# Side-chain changes in a nanobody designed against MoaE

The target was the molybdenum cofactor biosynthesis protein MoaE from Desulfurococcaceae, or possibly one domain of it: MKSFYYLQLPVVNVVVETRIATEAVDVNSIISKLTESSREGCGALVMFMGFVKGVVEGNEVRSLTYEAYESLAVKVMNDIANDLLKTFKVRDLIIIHRVGKLKPRDPTIYIFVTAPEREEAFKAAQLALERVKHEVPIFKLEERSDGSYWVVGDRRRIPSSRS

The starting binder was a nanobody of 121 residues: QVQLVESGGGLVQAGGSLRLSCAASGFIFSIAFMHWYRQAPGKEREWVAAIFSEGGATHYADSVKGRFTISRDNAKNTVYLQMNSLKPEDTAVYYCNVEIPGREPGYEQYWGQGTQVTVSA

Predicted complex (target, then binder):
Amino acid sequence: MKSFYYLQLPVVNVVVETRIATEAVDVNSIISKLTESSREGCGALVMFMGFVKGVVEGNEVRSLTYEAYESLAVKVMNDIANDLLKTFKVRDLIIIHRVGKLKPRDPTIYIFVTAPEREEAFKAAQLALERVKHEVPIFKLEERSDGSYWVVGDRRRIPSSRS
Amino acid sequence: QVQLVESGGGLVQAGGSLRLSCAASGFIFSIAFMHWYRQAPGKEREWVAAIFSEGGATHYADSVKGRFTISRDNAKNTVYLQMNSLKPEDTAVYYCNVEIPGREPGYEQYWGQGTQVTVSA
């Protein structure tokens, strides 16, 4: 006699999360949760973590302060995430940007992507980072040994009188 | 001191176009996040469009997507709103707004005086 077994397995929910954070996140906890997607056919997780540089243009960095227009920043990050989910064969997508005054080595941004295939995970993570840097309304003040600078985009620095 | 001066408003027939300008001074224009808002009679002020400092990334309210285009000219310290295919429901006072980092943690917003746009049926 052939018997059919019905298994009621817990659904591993897709994680799409975008937010602004003041504290560092527990990266190991996030990775542990996201690898549960193995049951849904994922075999790749890509994580990007940006952190504060200690030296820029030969000068010591003392701090990097991020300030956000939070409601619009979160909306834009969410739009980015949804666009990437439509564009790439990826499953989970987390974008977390920190705000506040950060010191060298402190994490600034986290991006997590899961996918069945690694190539899609890498592509989505790379594009997520580029879009966040250019589209999300976050101010970035870099305090160095030689002065303070507003950082525009990736590289343009404009002297600031703000201390 | 921060100053924002809107211009270019007026009366236009439905289906027509207008271009609004916002001349800005008193802050570092290239780092600023610039917005347009509007307020129709008897309604709350609503966000219309934003243009960010780097790369000129733009965002729009759903009600104006595809019809309005925000742009900036950093050499002239000016933000524009090109409004095409205007509808009577676009009738409002349009305000330029800037977000810049303040002296305290957080951001500061500054507003222009507004320019009237009236779209007749």

The site combined helical residues of the target (including Leu72, Val76, Asp79, His134 and Glu135), strand residues (including Phe139, Trp150, Val152 and Arg156) and loop residues such as Tyr69 and Pro137. Numbering runs sequentially along each chain, not by an antibody scheme.

All structures and binding effects described here were computed, not measured in a laboratory. Each mutant was made from, and compared with, the best design up to that point, called the working design. Initially this was the starting nanobody, which the model could not place on the target with confidence.

## Leucine in place of Phe33 and Glu99

Leucine in place of both Phe33 in CDR1 and Glu99 in CDR3 was predicted to be helpful. A defined complex emerged, with both leucines against the target's Tyr69 and Leu33 also against Pro137. Aromatic and proline rings offer nonpolar surfaces that plausibly suit leucine better than a charged glutamate. Neither change could be credited alone, and both entered the working design.

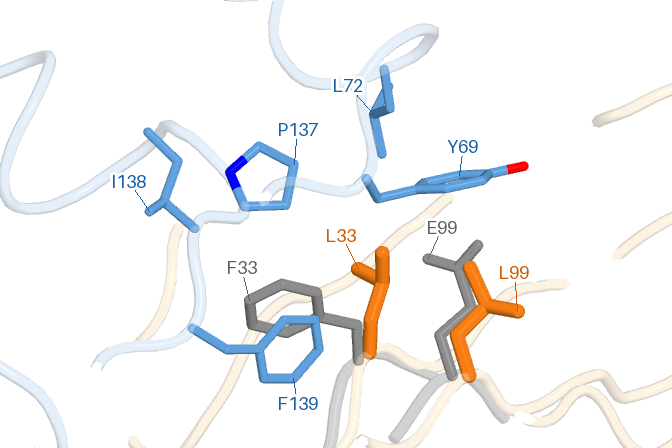
Leucine in place of Phe33 and Glu99 near the target's Tyr69, Pro137 and Phe139, with old side chains gray, new ones orange and target residues blue. The close-ups each come from a single predicted structure, whose polar contacts are dashed; the description keeps to bonds found in a majority of the models.

## Aspartate in place of Leu33

Aspartate in place of the binder's Leu33 was predicted to be very harmful. Leucine had rested on the target's Tyr69 and Pro137, whereas the mutant could not be placed reliably. Aspartate is close to leucine in shape, so the likely problem was the cost of taking a charge out of water and putting it against nonpolar rings. Leu33 stayed.

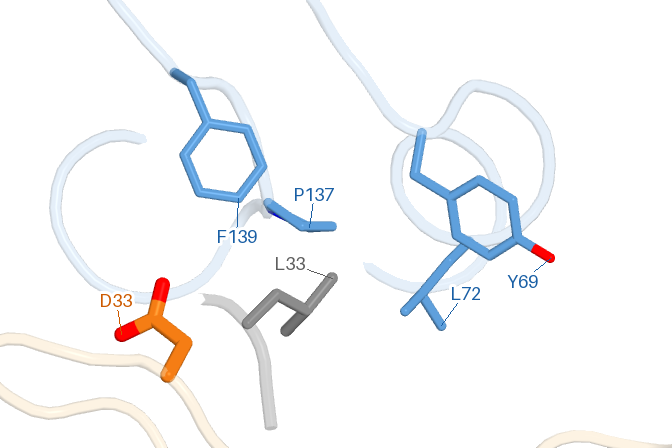
Aspartate in place of Leu33, with the target's Tyr69, Leu72, Pro137 and Phe139.

## Asparagine in place of Ser30

Asparagine in place of Ser30 in CDR1 was predicted to be harmless, though no help. Serine had grazed the target's Val152 and Ile158, and asparagine grazed Arg156 and Ile158, as might be expected at the rim of an interface. Elsewhere, the binder's Tyr37 gained a hydrogen bond to the target's Tyr69, while its Ile28 lost contact with Ile158. The change was not kept.

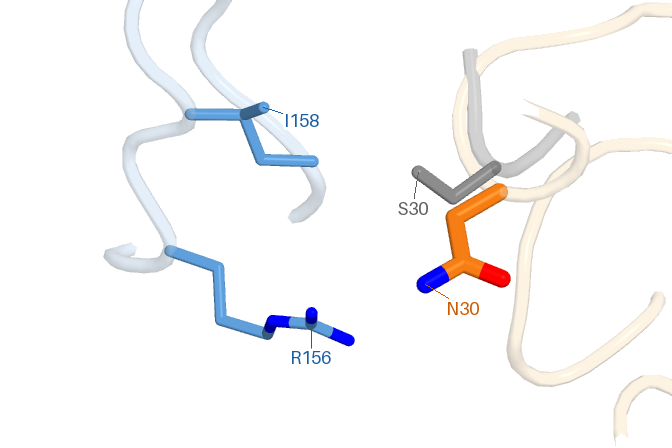
Asparagine in place of Ser30, with the target's Arg156 and Ile158.

## Glycine in place of Phe52

With glycine in place of Phe52 in CDR2, the nanobody was more likely to bind, by the model. The phenyl ring had lain against the target's Val136 and Pro137, while glycine only brushed His134 and Glu135.

The whole binder shifted, however. Its Ile31 moved from the target's Trp150 to Val152, and its His35 from Tyr69 to Leu72. Leu33 also left Tyr69, which now formed a hydrogen bond with the binder's Tyr37. The bulky ring may have been holding the nanobody out of a better seat despite making contacts of its own. Gly52 was carried forward.

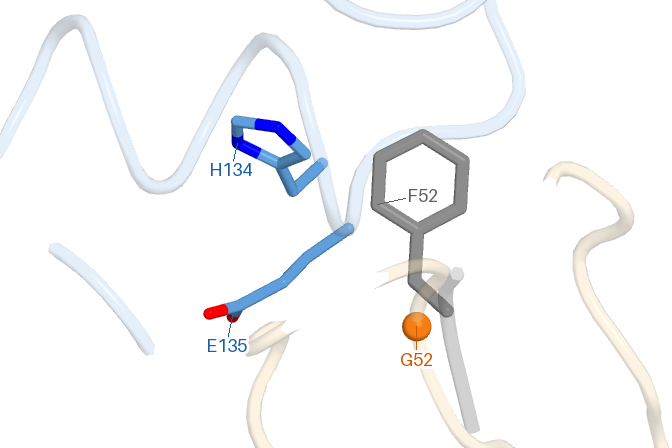
Glycine in place of Phe52 beside the target's His134 and Glu135, with the old binder laid onto the new pose.

## Phenylalanine in place of Glu54

Phenylalanine in place of Glu54 in CDR2 was predicted to diminish binding. Glutamate had been in slight contact with the target's His134, and the ring lay against both His134 and Val152. The contacts did not explain the decline, but they showed that added nonpolar packing need not improve a design. Glu54 remained.

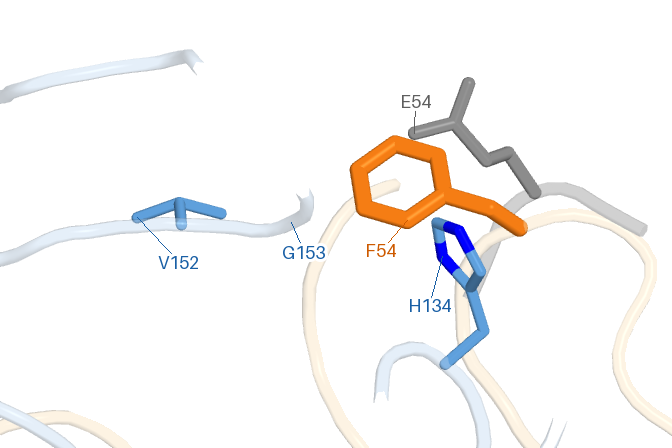
Phenylalanine in place of Glu54, with the target's His134, Val152 and Gly153.

## Tyrosine in place of Gly52, aspartate in place of Glu104

The predicted effect of tyrosine in place of Gly52, together with aspartate in place of Glu104 in CDR3, was strongly negative. Gly52 had lightly touched the target's His134 and Glu135, and Glu104 its Trp150, but the mutant had no dependable binding position. Crowding by tyrosine would fit the earlier benefit of removing a ring at position 52, although the aspartate could have contributed. Both changes were dropped.

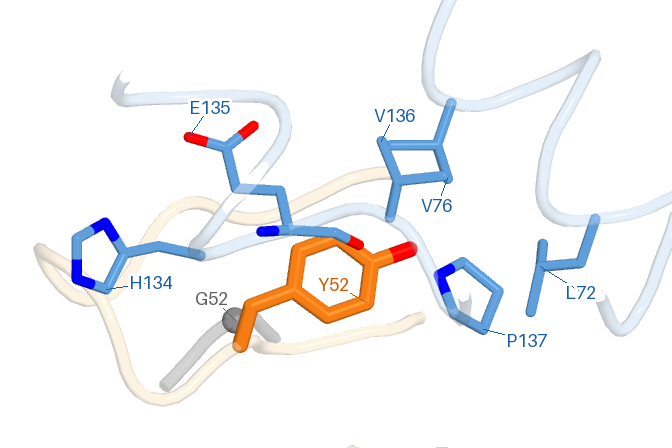
Tyrosine in place of Gly52, with the mutant laid onto the earlier design's pose near the target's His134, Glu135, Val136 and Pro137.

## Phenylalanine in place of Leu33

Restoring phenylalanine in place of Leu33 was predicted to be harmful. Leucine now sat against the target's Glu135 and Pro137, and the larger ring also reached Val136 and Phe139. Meanwhile, the backbone of the binder's Ala57 lost its hydrogen bond to Glu135. In this setting, the extra bulk may have disturbed CDR2 more than the added packing was worth. Leu33 was retained.

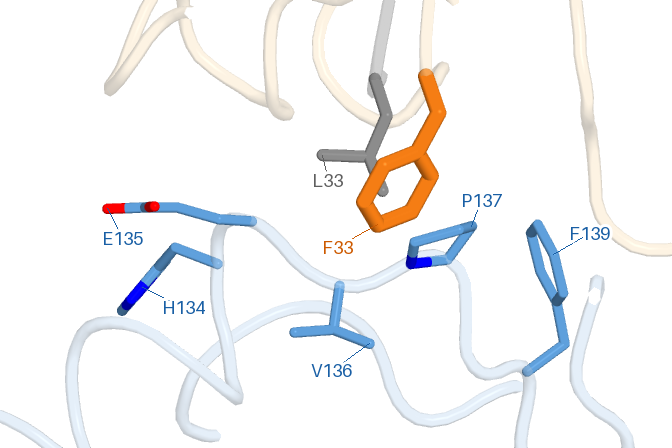
Phenylalanine in place of Leu33, with the target's His134 to Pro137 and Phe139.

## Tryptophan in place of Pro105

Tryptophan in place of Pro105 in CDR3 left predicted binding about the same. Proline had contacted the target's Thr65 and Leu141, while tryptophan kept only Thr65. The position appeared to have room for a large side chain without rewarding it, and proline stayed.

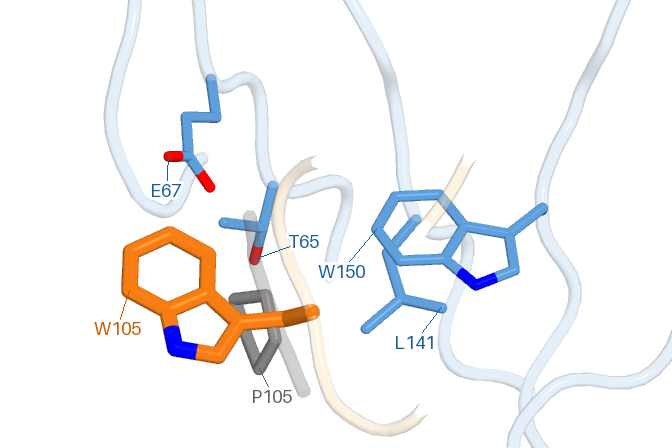
Tryptophan in place of Pro105, with the target's Thr65, Glu67, Leu141 and Trp150.

## Aspartate in place of Glu54, glycine in place of Glu104

The mutant with aspartate in place of Glu54 and glycine in place of Glu104 was less likely to bind, by the model. Asp54 skimmed the target's His134 much as glutamate had. Position 104 exchanged a faint contact with Trp150 for a backbone hydrogen bond to Arg162.

Elsewhere, the binder's Ala57 lost its hydrogen bond to the target's Glu135, and its Pro105 came away from Thr65. These losses may have outweighed the new bond, but could not be traced to either change. Neither was kept.

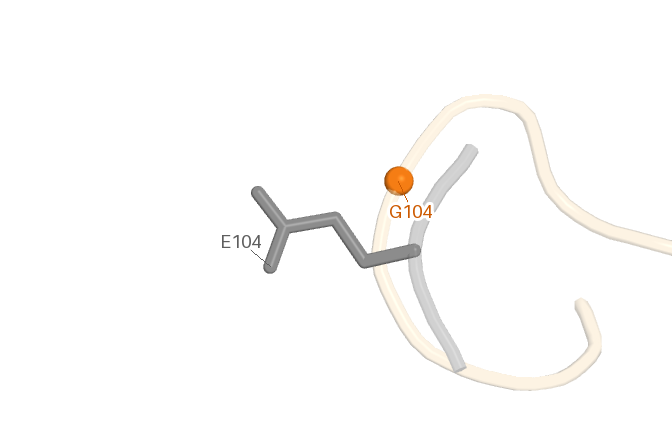
Glycine in place of Glu104, with no target residue close enough to be drawn.

## Glycine in place of Ala57

Glycine in place of Ala57 in CDR2 was predicted to boost binding. Both residues made a backbone hydrogen bond to the target's Glu135, so the contacts offered no explanation. Glycine can adopt backbone angles that are costly for alanine, and it may have let the loop make the same bond with less strain. Gly57 joined the working design.

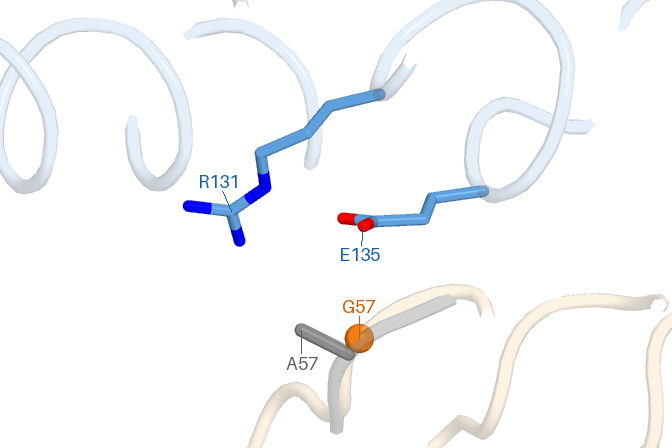
Glycine in place of Ala57, with the target's Arg131 and Glu135.

## Tyrosine in place of His59, alanine in place of Gly106

Tyrosine in place of His59 in CDR2, combined with alanine in place of Gly106 in CDR3, was predicted to diminish binding sharply. His59 had rested on the target's Val76 and hydrogen-bonded to Asp79 and Glu135, while the backbone of Gly106 had bonded to Glu67. After the changes, the model no longer found a convincing complex.

Tyrosine is longer than histidine and cannot reproduce the geometry of its ring nitrogens, and alanine restricts a backbone that glycine leaves flexible. Either could have been responsible, and both were discarded.

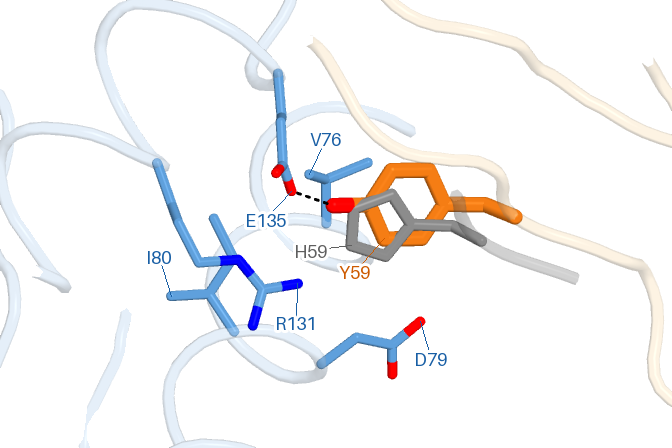
Tyrosine in place of His59, with the target's Val76, Asp79, Ile80, Arg131 and Glu135.

## Isoleucine in place of Ser53, proline in place of Arg103

Isoleucine in place of Ser53 in CDR2 and proline in place of Arg103 in CDR3 together had a positive predicted effect. Position 53 kept its backbone-to-backbone hydrogen bond with the target's His134, while nonpolar packing on that residue replaced serine's other hydrogen bond. Pro103 only grazed the target's Arg162, to which the backbone of Arg103 had bonded. The binder's Ile31 also gained contact with Ile158, and its Glu54 settled against His134.

Closer packing around His134 or a stiffer CDR3 might account for the gain, since the changes were not tested separately. Both were carried forward.

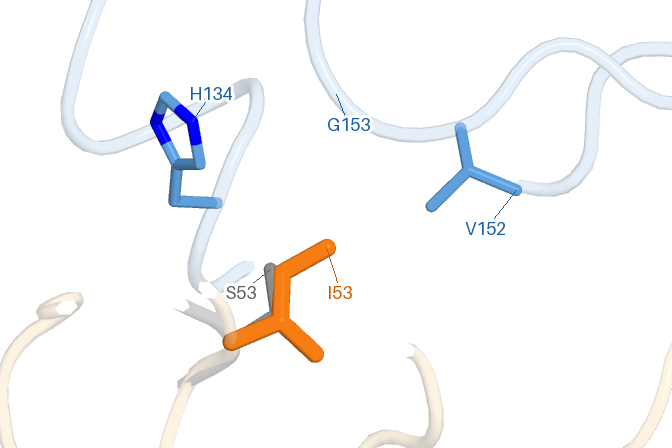
Isoleucine in place of Ser53, with the target's His134, Val152 and Gly153.

## Phenylalanine in place of Leu33, alongside Ile53, Gly57 and Pro103

In this newer background, phenylalanine in place of Leu33 was predicted to be harmless. The ring kept leucine's contacts with the target's Glu135 and Pro137 and added His134, Val136 and Phe139. This time the backbone bond from position 57 was not lost, perhaps because the altered CDR2 accommodated the bulk. With no clear gain, Leu33 stayed.

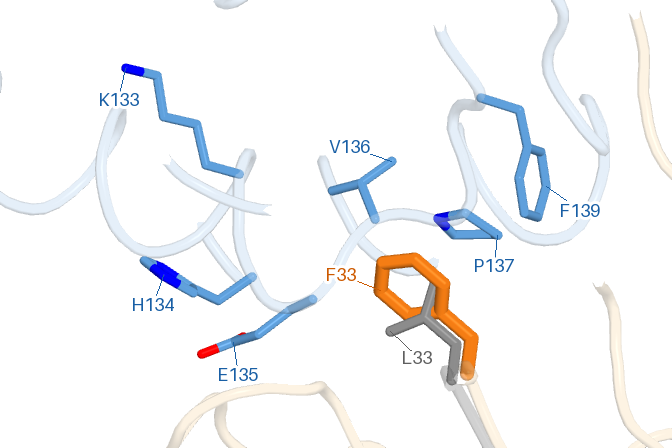
Phenylalanine in place of Leu33, with the target's Lys133 to Pro137 and Phe139.

## Aspartate in place of Ser30

The predicted effect of aspartate in place of Ser30 was neutral. Serine had only just reached the target's Arg156, and aspartate formed a salt bridge with it. However, the binder's Glu54 lost its own salt bridge to the same arginine, so one acidic partner seems simply to have replaced another. Ser30 remained.

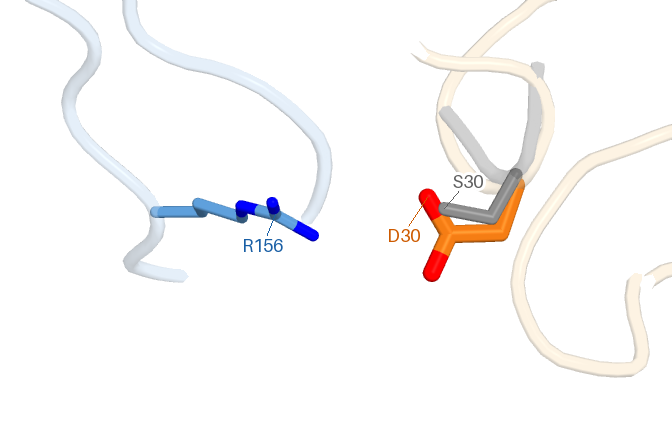
Aspartate in place of Ser30, with the target's Arg156.

## Phenylalanine in place of Leu33 and Glu54

With phenylalanine in place of both Leu33 and Glu54, the nanobody was about as likely to bind as before, by the model. Phe33 again added the target's Val136 and Phe139 to leucine's contacts. Position 54 gave up a hydrogen bond to His134 and the salt bridge to Arg156, and its ring lay against those residues, Val152 and Gly153. The binder's Gln109 also gained a hydrogen bond to the target's Tyr69. The new contacts may have roughly offset the lost ones, and neither change was kept.

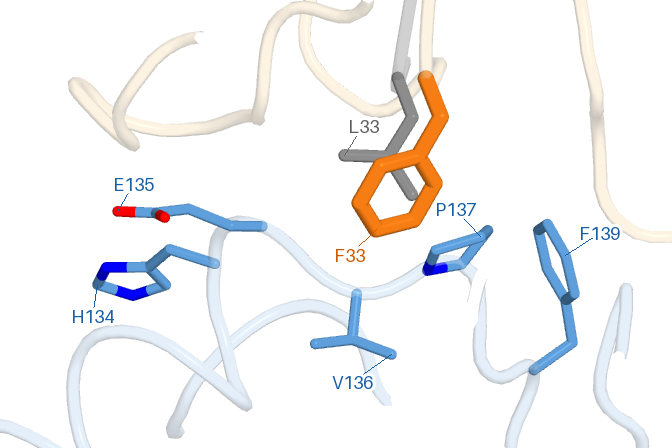
Phenylalanine in place of Leu33, with the target's His134 to Pro137 and Phe139.

## The final design

The best design carried Leu33, Gly52, Ile53, Gly57, Leu99 and Pro103. It had a confidently modelled interface and was predicted to be far more likely to bind than the starting nanobody.

Its sequence was: QVQLVESGGGLVQAGGSLRLSCAASGFIFSIALMHWYRQAPGKEREWVAAIGIEGGGTHYADSVKGRFTISRDNAKNTVYLQMNSLKPEDTAVYYCNVLIPGPEPGYEQYWGQGTQVTVSA

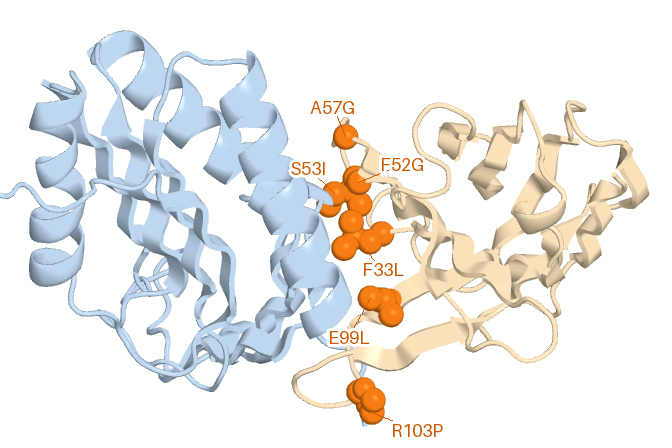
The whole final complex, with the target pale blue, the binder pale orange and side chains that differ from the start as orange spheres.

## What this target wants from a binder

The predictions favored nonpolar side chains over the target's Tyr69, Pro137 and Phe139, supplied by the binder's Leu33 and Leu99 and supported by Pro101 and Tyr107. At the edges, the binder's Ile31 covered Val152, Arg156 and Ile158, and Pro105 met Thr65 and Leu141. His35 and Trp47 rested on the target's Leu72, and Tyr37 hydrogen-bonded to its Tyr69. Several of these positions were never varied, so their roles rested on the modelled structure alone.

Against the target's His134 and Glu135, the predictions favored a close-fitting CDR2, with glycine at 52 and 57 and backbone hydrogen bonds from 53 and 57. Ile53 and Glu54 lay against His134, and Glu54 also paired with Arg156. His59 combined packing on the target's Val76, Asp79 and Ile80 with a hydrogen bond to Glu135.

The predictions argued against aspartate at binder position 33, an aromatic ring at 52, and tyrosine at 59 combined with alanine at 106. Phenylalanine at 33 or 54 was at best neutral, and the changes tried at 30 and 105 made little difference. Extra contacts alone did not improve predicted binding, particularly when they displaced an existing hydrogen bond or salt bridge.